# An antibody Fv against a lactococcin 972 family bacteriocin

Target, from Enterococcus faecium: MEICCWRRDFNCGVNGFKVYANYYHARAKHSATAKNGRGGQVRSVQKAGVRAYATCNATLTGNTGWWNVY

Starting Fv: VH: EVQLQESGAELVRPGTSVKMSCKAAGYTFTSYNIGWVKQRPGHGLEWIGDIDPGLGVTNYNEKFKGKATLTADTSSSTAYMQLSSLTSEDSALYYCARDDYLYNIGADYWGQGTLVTVSA VL: DIVMTQSPASLSASVGETVTITCRASENIENFLTWYQQKQGKSPQLLVYNANRLYEGVPSRFSGSGSGTQFSLKINSLQPEDFGSYYCQHIFEYPFTFGTGTKLEIK

The site combines the target's strand residues, notably K18, Q41 to V45 and Y53 to N57, with loop residues such as F17 and R38 to G40. Binder residues are marked HC (heavy chain) or LC (light chain) and numbered sequentially along each chain; unmarked residues are the target's.

All structures and binding effects here are computed rather than measured, and may be mistaken. Each step is compared with the reference, the best design so far.

## Step 1: HC S31D + LC E30D

HC S31 in CDR-H1 hydrogen-bonds to N57 through its backbone, while LC E30 makes no lasting contact. What follows these substitutions is a severe impairment of predicted binding. No reliable pose emerges, and the old contacts do not explain why.

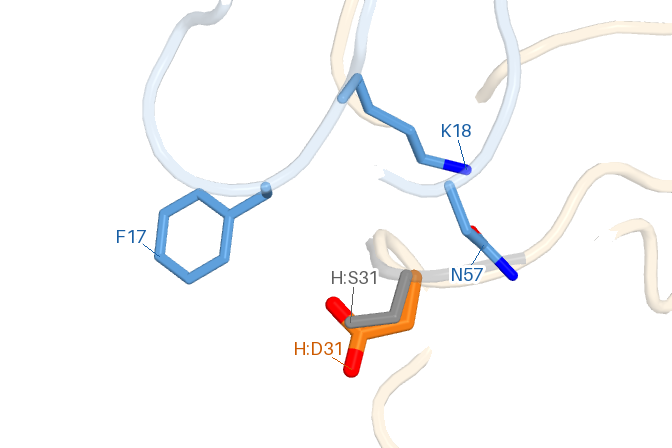
HC S31D near F17, K18 and N57, with the old side chain gray, the new one orange and target residues blue. Throughout, dashed lines are the polar contacts of just the one model drawn; the text counts only contacts that most of the models share.

## Step 2: HC Y101F + HC Y103R

In CDR-H3, HC Y101 rests on V42, and HC Y103 lies against R38 and hydrogen-bonds to it. The predicted effect is strongly unfavorable, leaving the pose uncertain. Placing a positive charge beside R38 may contribute, but neither substitution is isolated.

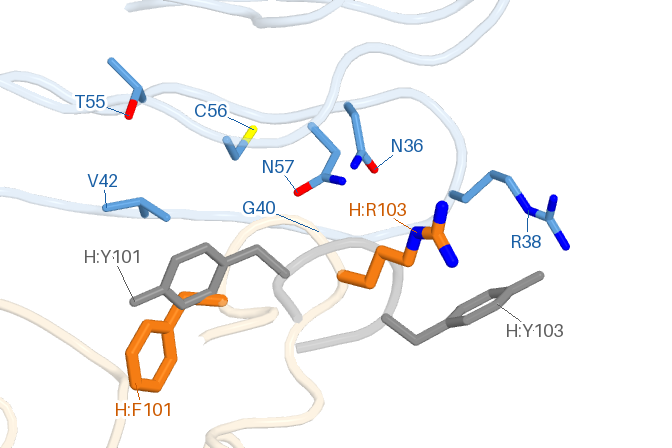
HC Y101F + HC Y103R overlaid on the reference pose, near R38, V42 and N57.

## Step 3: HC Y32F + HC N104R

HC Y32 grazes K18, while HC N104 sits on G40 and hydrogen-bonds to the backbone of G39 and Q41. The pair greatly weakens predicted binding, and the model finds no dependable arrangement. Arginine may be too long to reproduce asparagine's close backbone bonds.

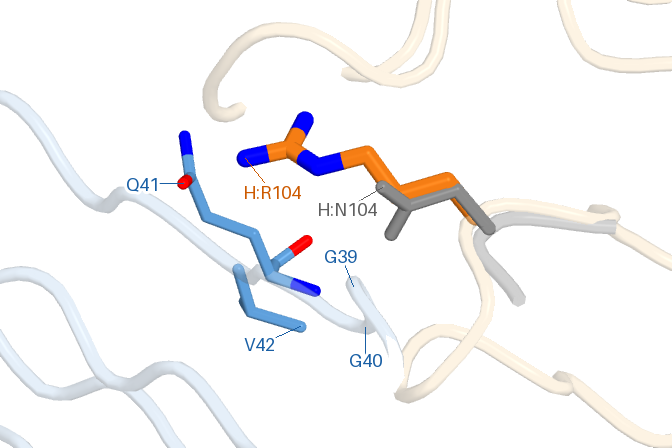
HC N104R overlaid on the reference pose, near G39, G40 and Q41.

## Step 4: HC N59D + LC E93D

HC N59 in CDR-H2 hydrogen-bonds to the Y53 backbone, and LC E93 in CDR-L3 lies along R43 and V45. This is a large predicted loss, with no trustworthy pose. Aspartate lacks asparagine's donor group and has less reach than glutamate, so either contact could suffer.

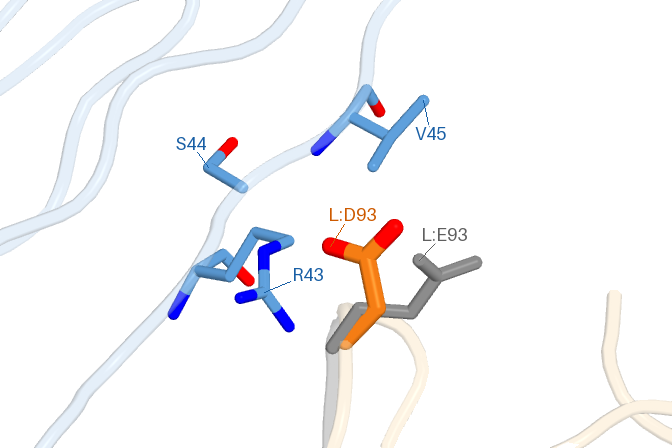
LC E93D overlaid on the reference pose, near R43, S44 and V45.

## Step 5: LC Y94V + LC F96I

LC Y94 covers V42 and S44 and pairs backbone to backbone with R43; LC F96 has no persistent contact. Grafting both substitutions onto the reference sharply loosens its modelled grip, and its placement becomes doubtful. The smaller side chains may cover less of the strand or support CDR-L3 poorly.

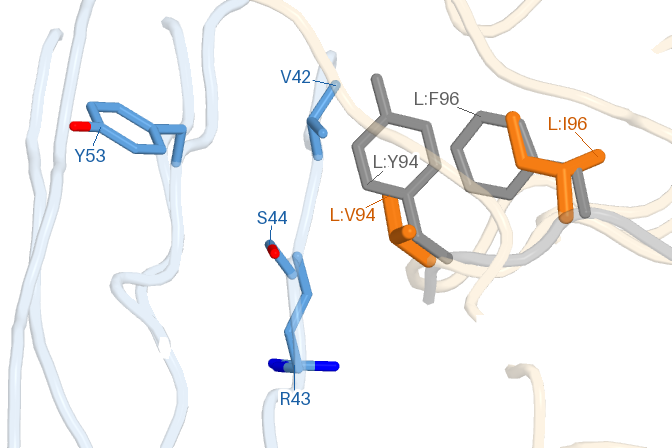
LC Y94V + LC F96I near V42, R43 and S44.

## Step 6: HC Y103M + LC F32M

HC Y103 contacts R38, and LC F32 in CDR-L1 leans on Q41. With both methionines in place, the binder is predicted to fall far short of the reference. No convincing pose forms, perhaps because two flat rings give way to flexible chains at once.

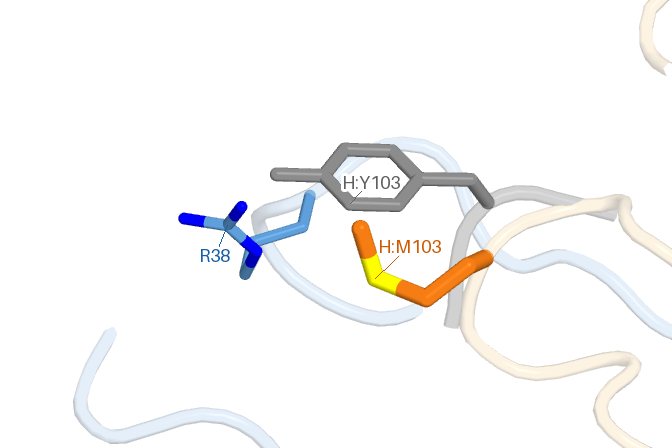
HC Y103M beside R38.

## Step 7: HC D99L + HC Y103R

HC D99 in CDR-H3 has no regular target contact, whereas HC Y103 packs and hydrogen-bonds with R38. The result is an enhancement of predicted binding, and this variant becomes the reference.

HC L99 also makes no stable contact. HC R103 packs against R38 despite their like charges, and HC N104 loses its bond to G39. These contacts do not explain the gain. Since HC Y103R also appears in step 2, one inference is that leucine helps the loop's own packing, although it is never tested alone.

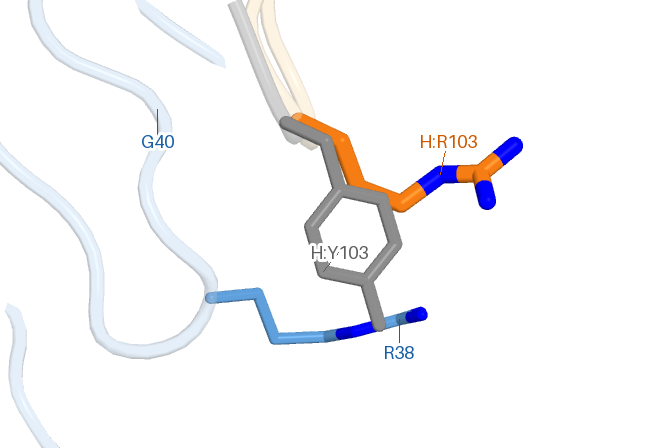
HC Y103R near R38 and G40.

## Step 8: HC L55I + HC L102G

HC L55 in CDR-H2 touches N15, K18 and T55. HC L102 packs on R38 and N57, and its backbone bonds to N36, G40 and N57. The computed effect on binding is unfavorable.

HC I55 touches only K18, and HC G102 has just backbone bonds to N36 and R38. HC Y101 loses C56 and N57, although HC N104 regains G39 and HC R103's charge no longer crowds R38. Reduced packing in both loops probably outweighs those benefits.

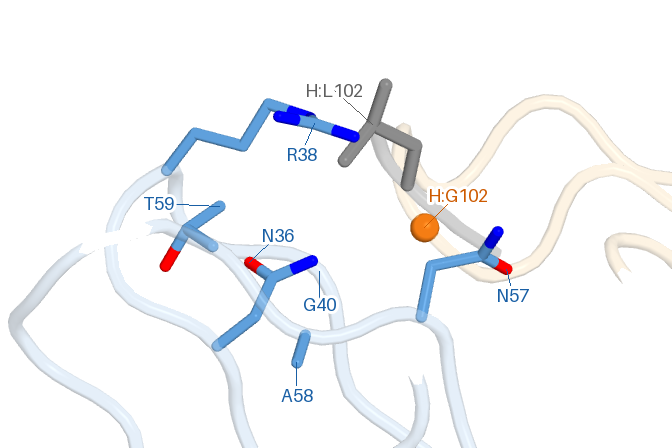
HC L102G near N36, R38, G40 and N57.

## Step 9: HC S31H + HC N104Q

The HC S31 backbone bonds to N57, while HC N104 nestles against G40 and Q41 and bonds to the latter's backbone. These substitutions drastically weaken predicted binding and leave the pose unresolved. Even one extra methylene may misplace the amide at HC 104, though histidine could also be responsible.

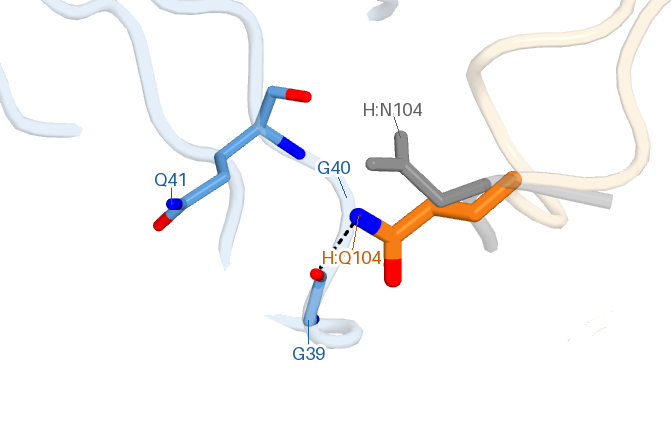
HC N104Q near G39, G40 and Q41.

## Step 10: HC L55Q + LC F92Y

HC L55 spans N15, K18 and T55, and LC F92 meets R43 through packing and a backbone bond. The pair amounts to a major loss in predicted binding.

LC Y92 keeps both interactions. HC Q55 trades its packing for a hydrogen bond to N15, and HC V57 loses T55. The likely cost is nonpolar cover over threonine's methyl group and lysine's hydrocarbon stem.

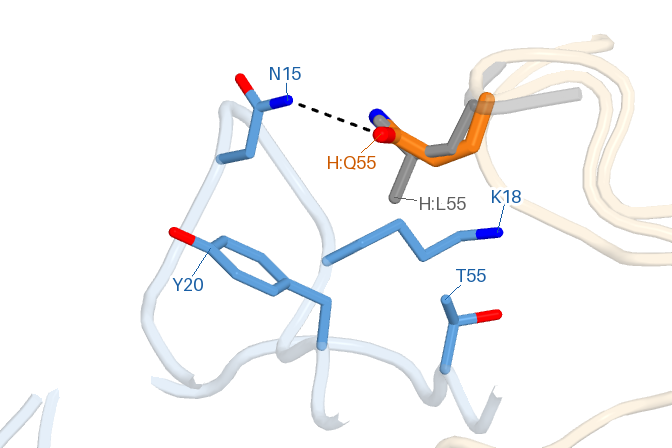
HC L55Q near N15, K18 and T55.

## Step 11: HC Y101F + HC L102T

HC Y101 packs on V42 and C56 and bonds to N57 through its backbone. HC L102 contacts N36, R38, G40 and N57. Adding these substitutions improves the modelled grip, and both are carried forward.

HC F101 keeps V42 and N57 and adds a backbone bond to N36, without the C56 contact. HC T102 keeps all but N57, and HC D52 gains packing on T55. Branched threonine may steady the loop, while the ring evidently manages without its hydroxyl here. Their separate contributions are unknown.

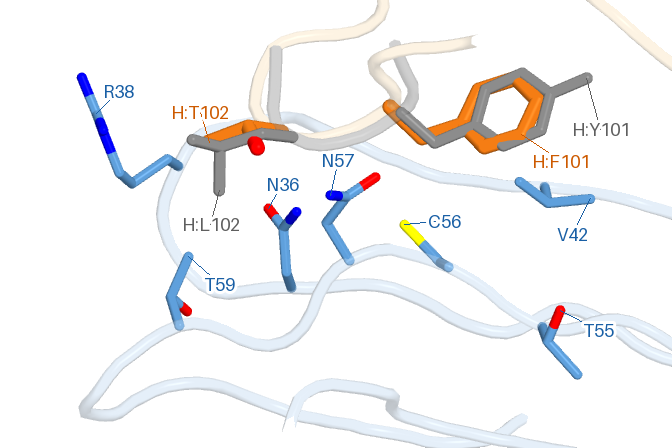
HC Y101F + HC L102T near N36, R38, V42 and N57.

## Step 12: HC S31E + HC R103Q

HC S31 now touches F17 as well as N57, and HC R103 holds its positive charge close to R38. With both replaced, the binder is predicted to outperform the reference and takes its place.

HC E31 preserves both contacts, and HC Q103 packs on R38 without the repulsion; HC D52 loses its packing on T55. Charge relief is a plausible reason for the gain, though glutamate may share the credit. This design also has HC F101 touching C56 and HC T102 touching N57.

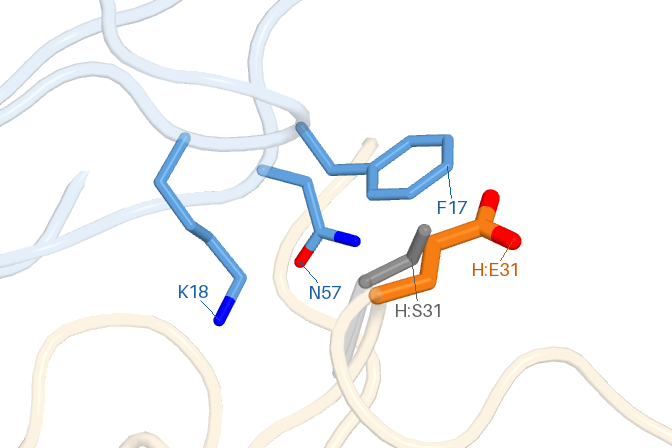
HC S31E near F17, K18 and N57.

## Step 13: HC Y32N + LC F92Y

HC Y32 only brushes K18 and N57, while LC F92 packs and bonds with R43. These changes have essentially no net effect on predicted binding, so the reference stays.

Both new residues keep the old contacts, and HC T102 bonds to N57 through its side chain instead of its backbone. The apparent tolerance of LC F92Y points toward HC L55Q as the problem in step 10.

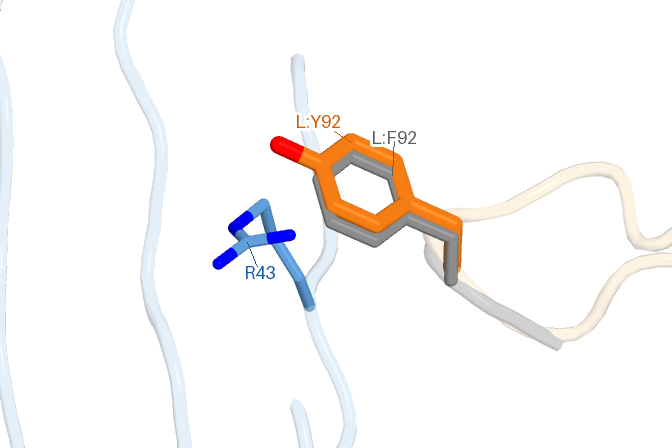
LC F92Y beside R43.

## Step 14: HC D100G + HC F101L

HC D100 has slight contact with N57; HC F101 packs on V42 and C56, its backbone bonded to N57. The predicted effect is heavily unfavorable, with no credible pose. Glycine may slacken the loop, and leucine may fill the ring's space poorly.

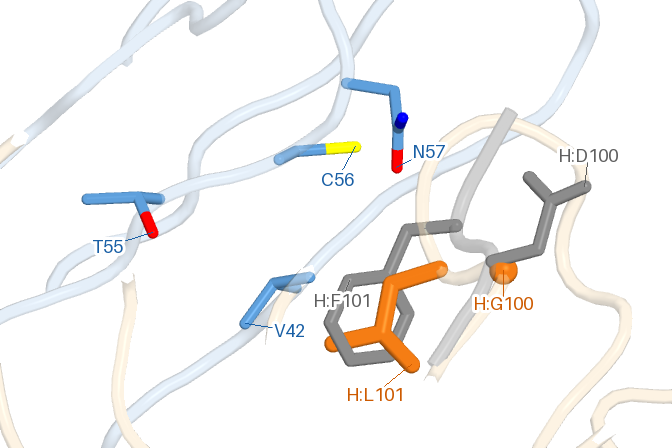
HC D100G + HC F101L overlaid on the reference pose, near V42, C56 and N57.

## Step 15: HC F101P + HC N104G

HC F101 engages V42, C56 and N57, while HC N104 sits on G40 and bonds to the Q41 backbone. The pair weakens predicted binding severely, and no pose can be trusted. Proline removes both the ring and the backbone NH, and glycine removes the side-chain amide; either could unseat CDR-H3.

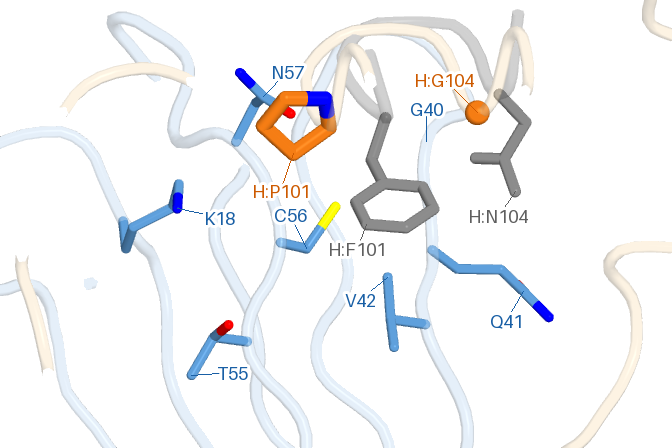
HC F101P + HC N104G overlaid on the reference pose, near G40, Q41, V42 and N57.

## Step 16: HC F101H + HC T102E

HC F101 contacts V42, C56 and N57, and HC T102 contacts N36, R38, G40 and N57. On balance, the substitutions are a loss for predicted binding.

The pose shifts. HC E102 forms a salt bridge with R38 and hydrogen bonds to N36, Q41 and N57, but HC H101 keeps only V42. HC T30 gains a bond to K18 and LC E93 a salt bridge with K29, while HC N33 loses K18, and HC T28 and HC E31 leave F17. The new polar contacts apparently fail to repay the disturbed fit.

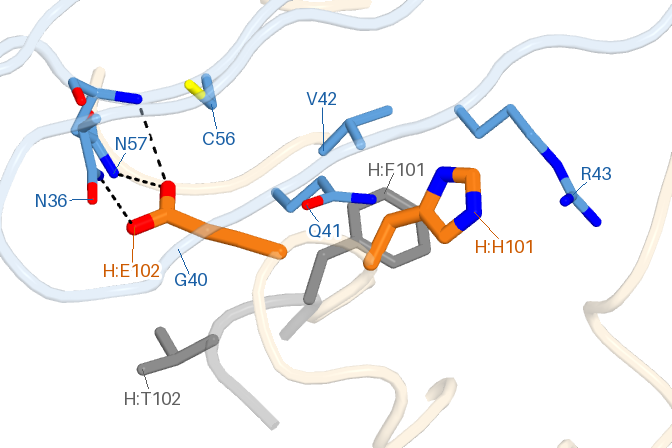
HC F101H + HC T102E near N36, Q41, V42 and N57, with the old binder overlaid on the new pose.

## The resulting design

The best design comes from step 12 and differs from the start by HC S31E + HC D99L + HC Y101F + HC L102T + HC Y103Q. Its modelled interface is confident, and its predicted binding is far better than the starting Fv's.

Final Fv: VH: EVQLQESGAELVRPGTSVKMSCKAAGYTFTEYNIGWVKQRPGHGLEWIGDIDPGLGVTNYNEKFKGKATLTADTSSSTAYMQLSSLTSEDSALYYCARLDFTQNIGADYWGQGTLVTVSA VL: DIVMTQSPASLSASVGETVTITCRASENIENFLTWYQQKQGKSPQLLVYNANRLYEGVPSRFSGSGSGTQFSLKINSLQPEDFGSYYCQHIFEYPFTFGTGTKLEIK

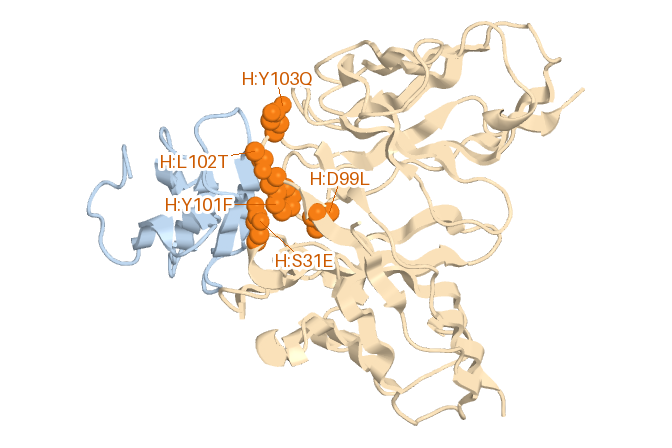
The final complex, with the target pale blue, the binder pale orange and the substituted side chains as orange spheres.

## What the target asks of a binder

In CDR-H3, the predictions favor phenylalanine or tyrosine at HC 101 against V42, threonine at HC 102 with its backbone bonded to N36, G40 and N57, neutral glutamine at HC 103 beside R38, and asparagine at HC 104 against the G40 and Q41 backbone. Leucine at HC 99 accompanies a gain without a steady target contact.

Around K18, they favor keeping the HC D52 salt bridge, the HC N33 hydrogen bond and nonpolar cover from HC L55, with HC V57 and HC N59 holding Y53. HC T28 and HC E31 meet F17. Along Q41 to V45, they favor rings at LC 32, LC 92 and LC 94, together with LC E93.

The predictions discourage replacing HC N104 or HC L55, losing the six-membered ring at HC 101, introducing glycine into CDR-H3, and adding polar bonds at the expense of packing. Every substitution is tested with a partner, so these preferences for individual positions remain inferences.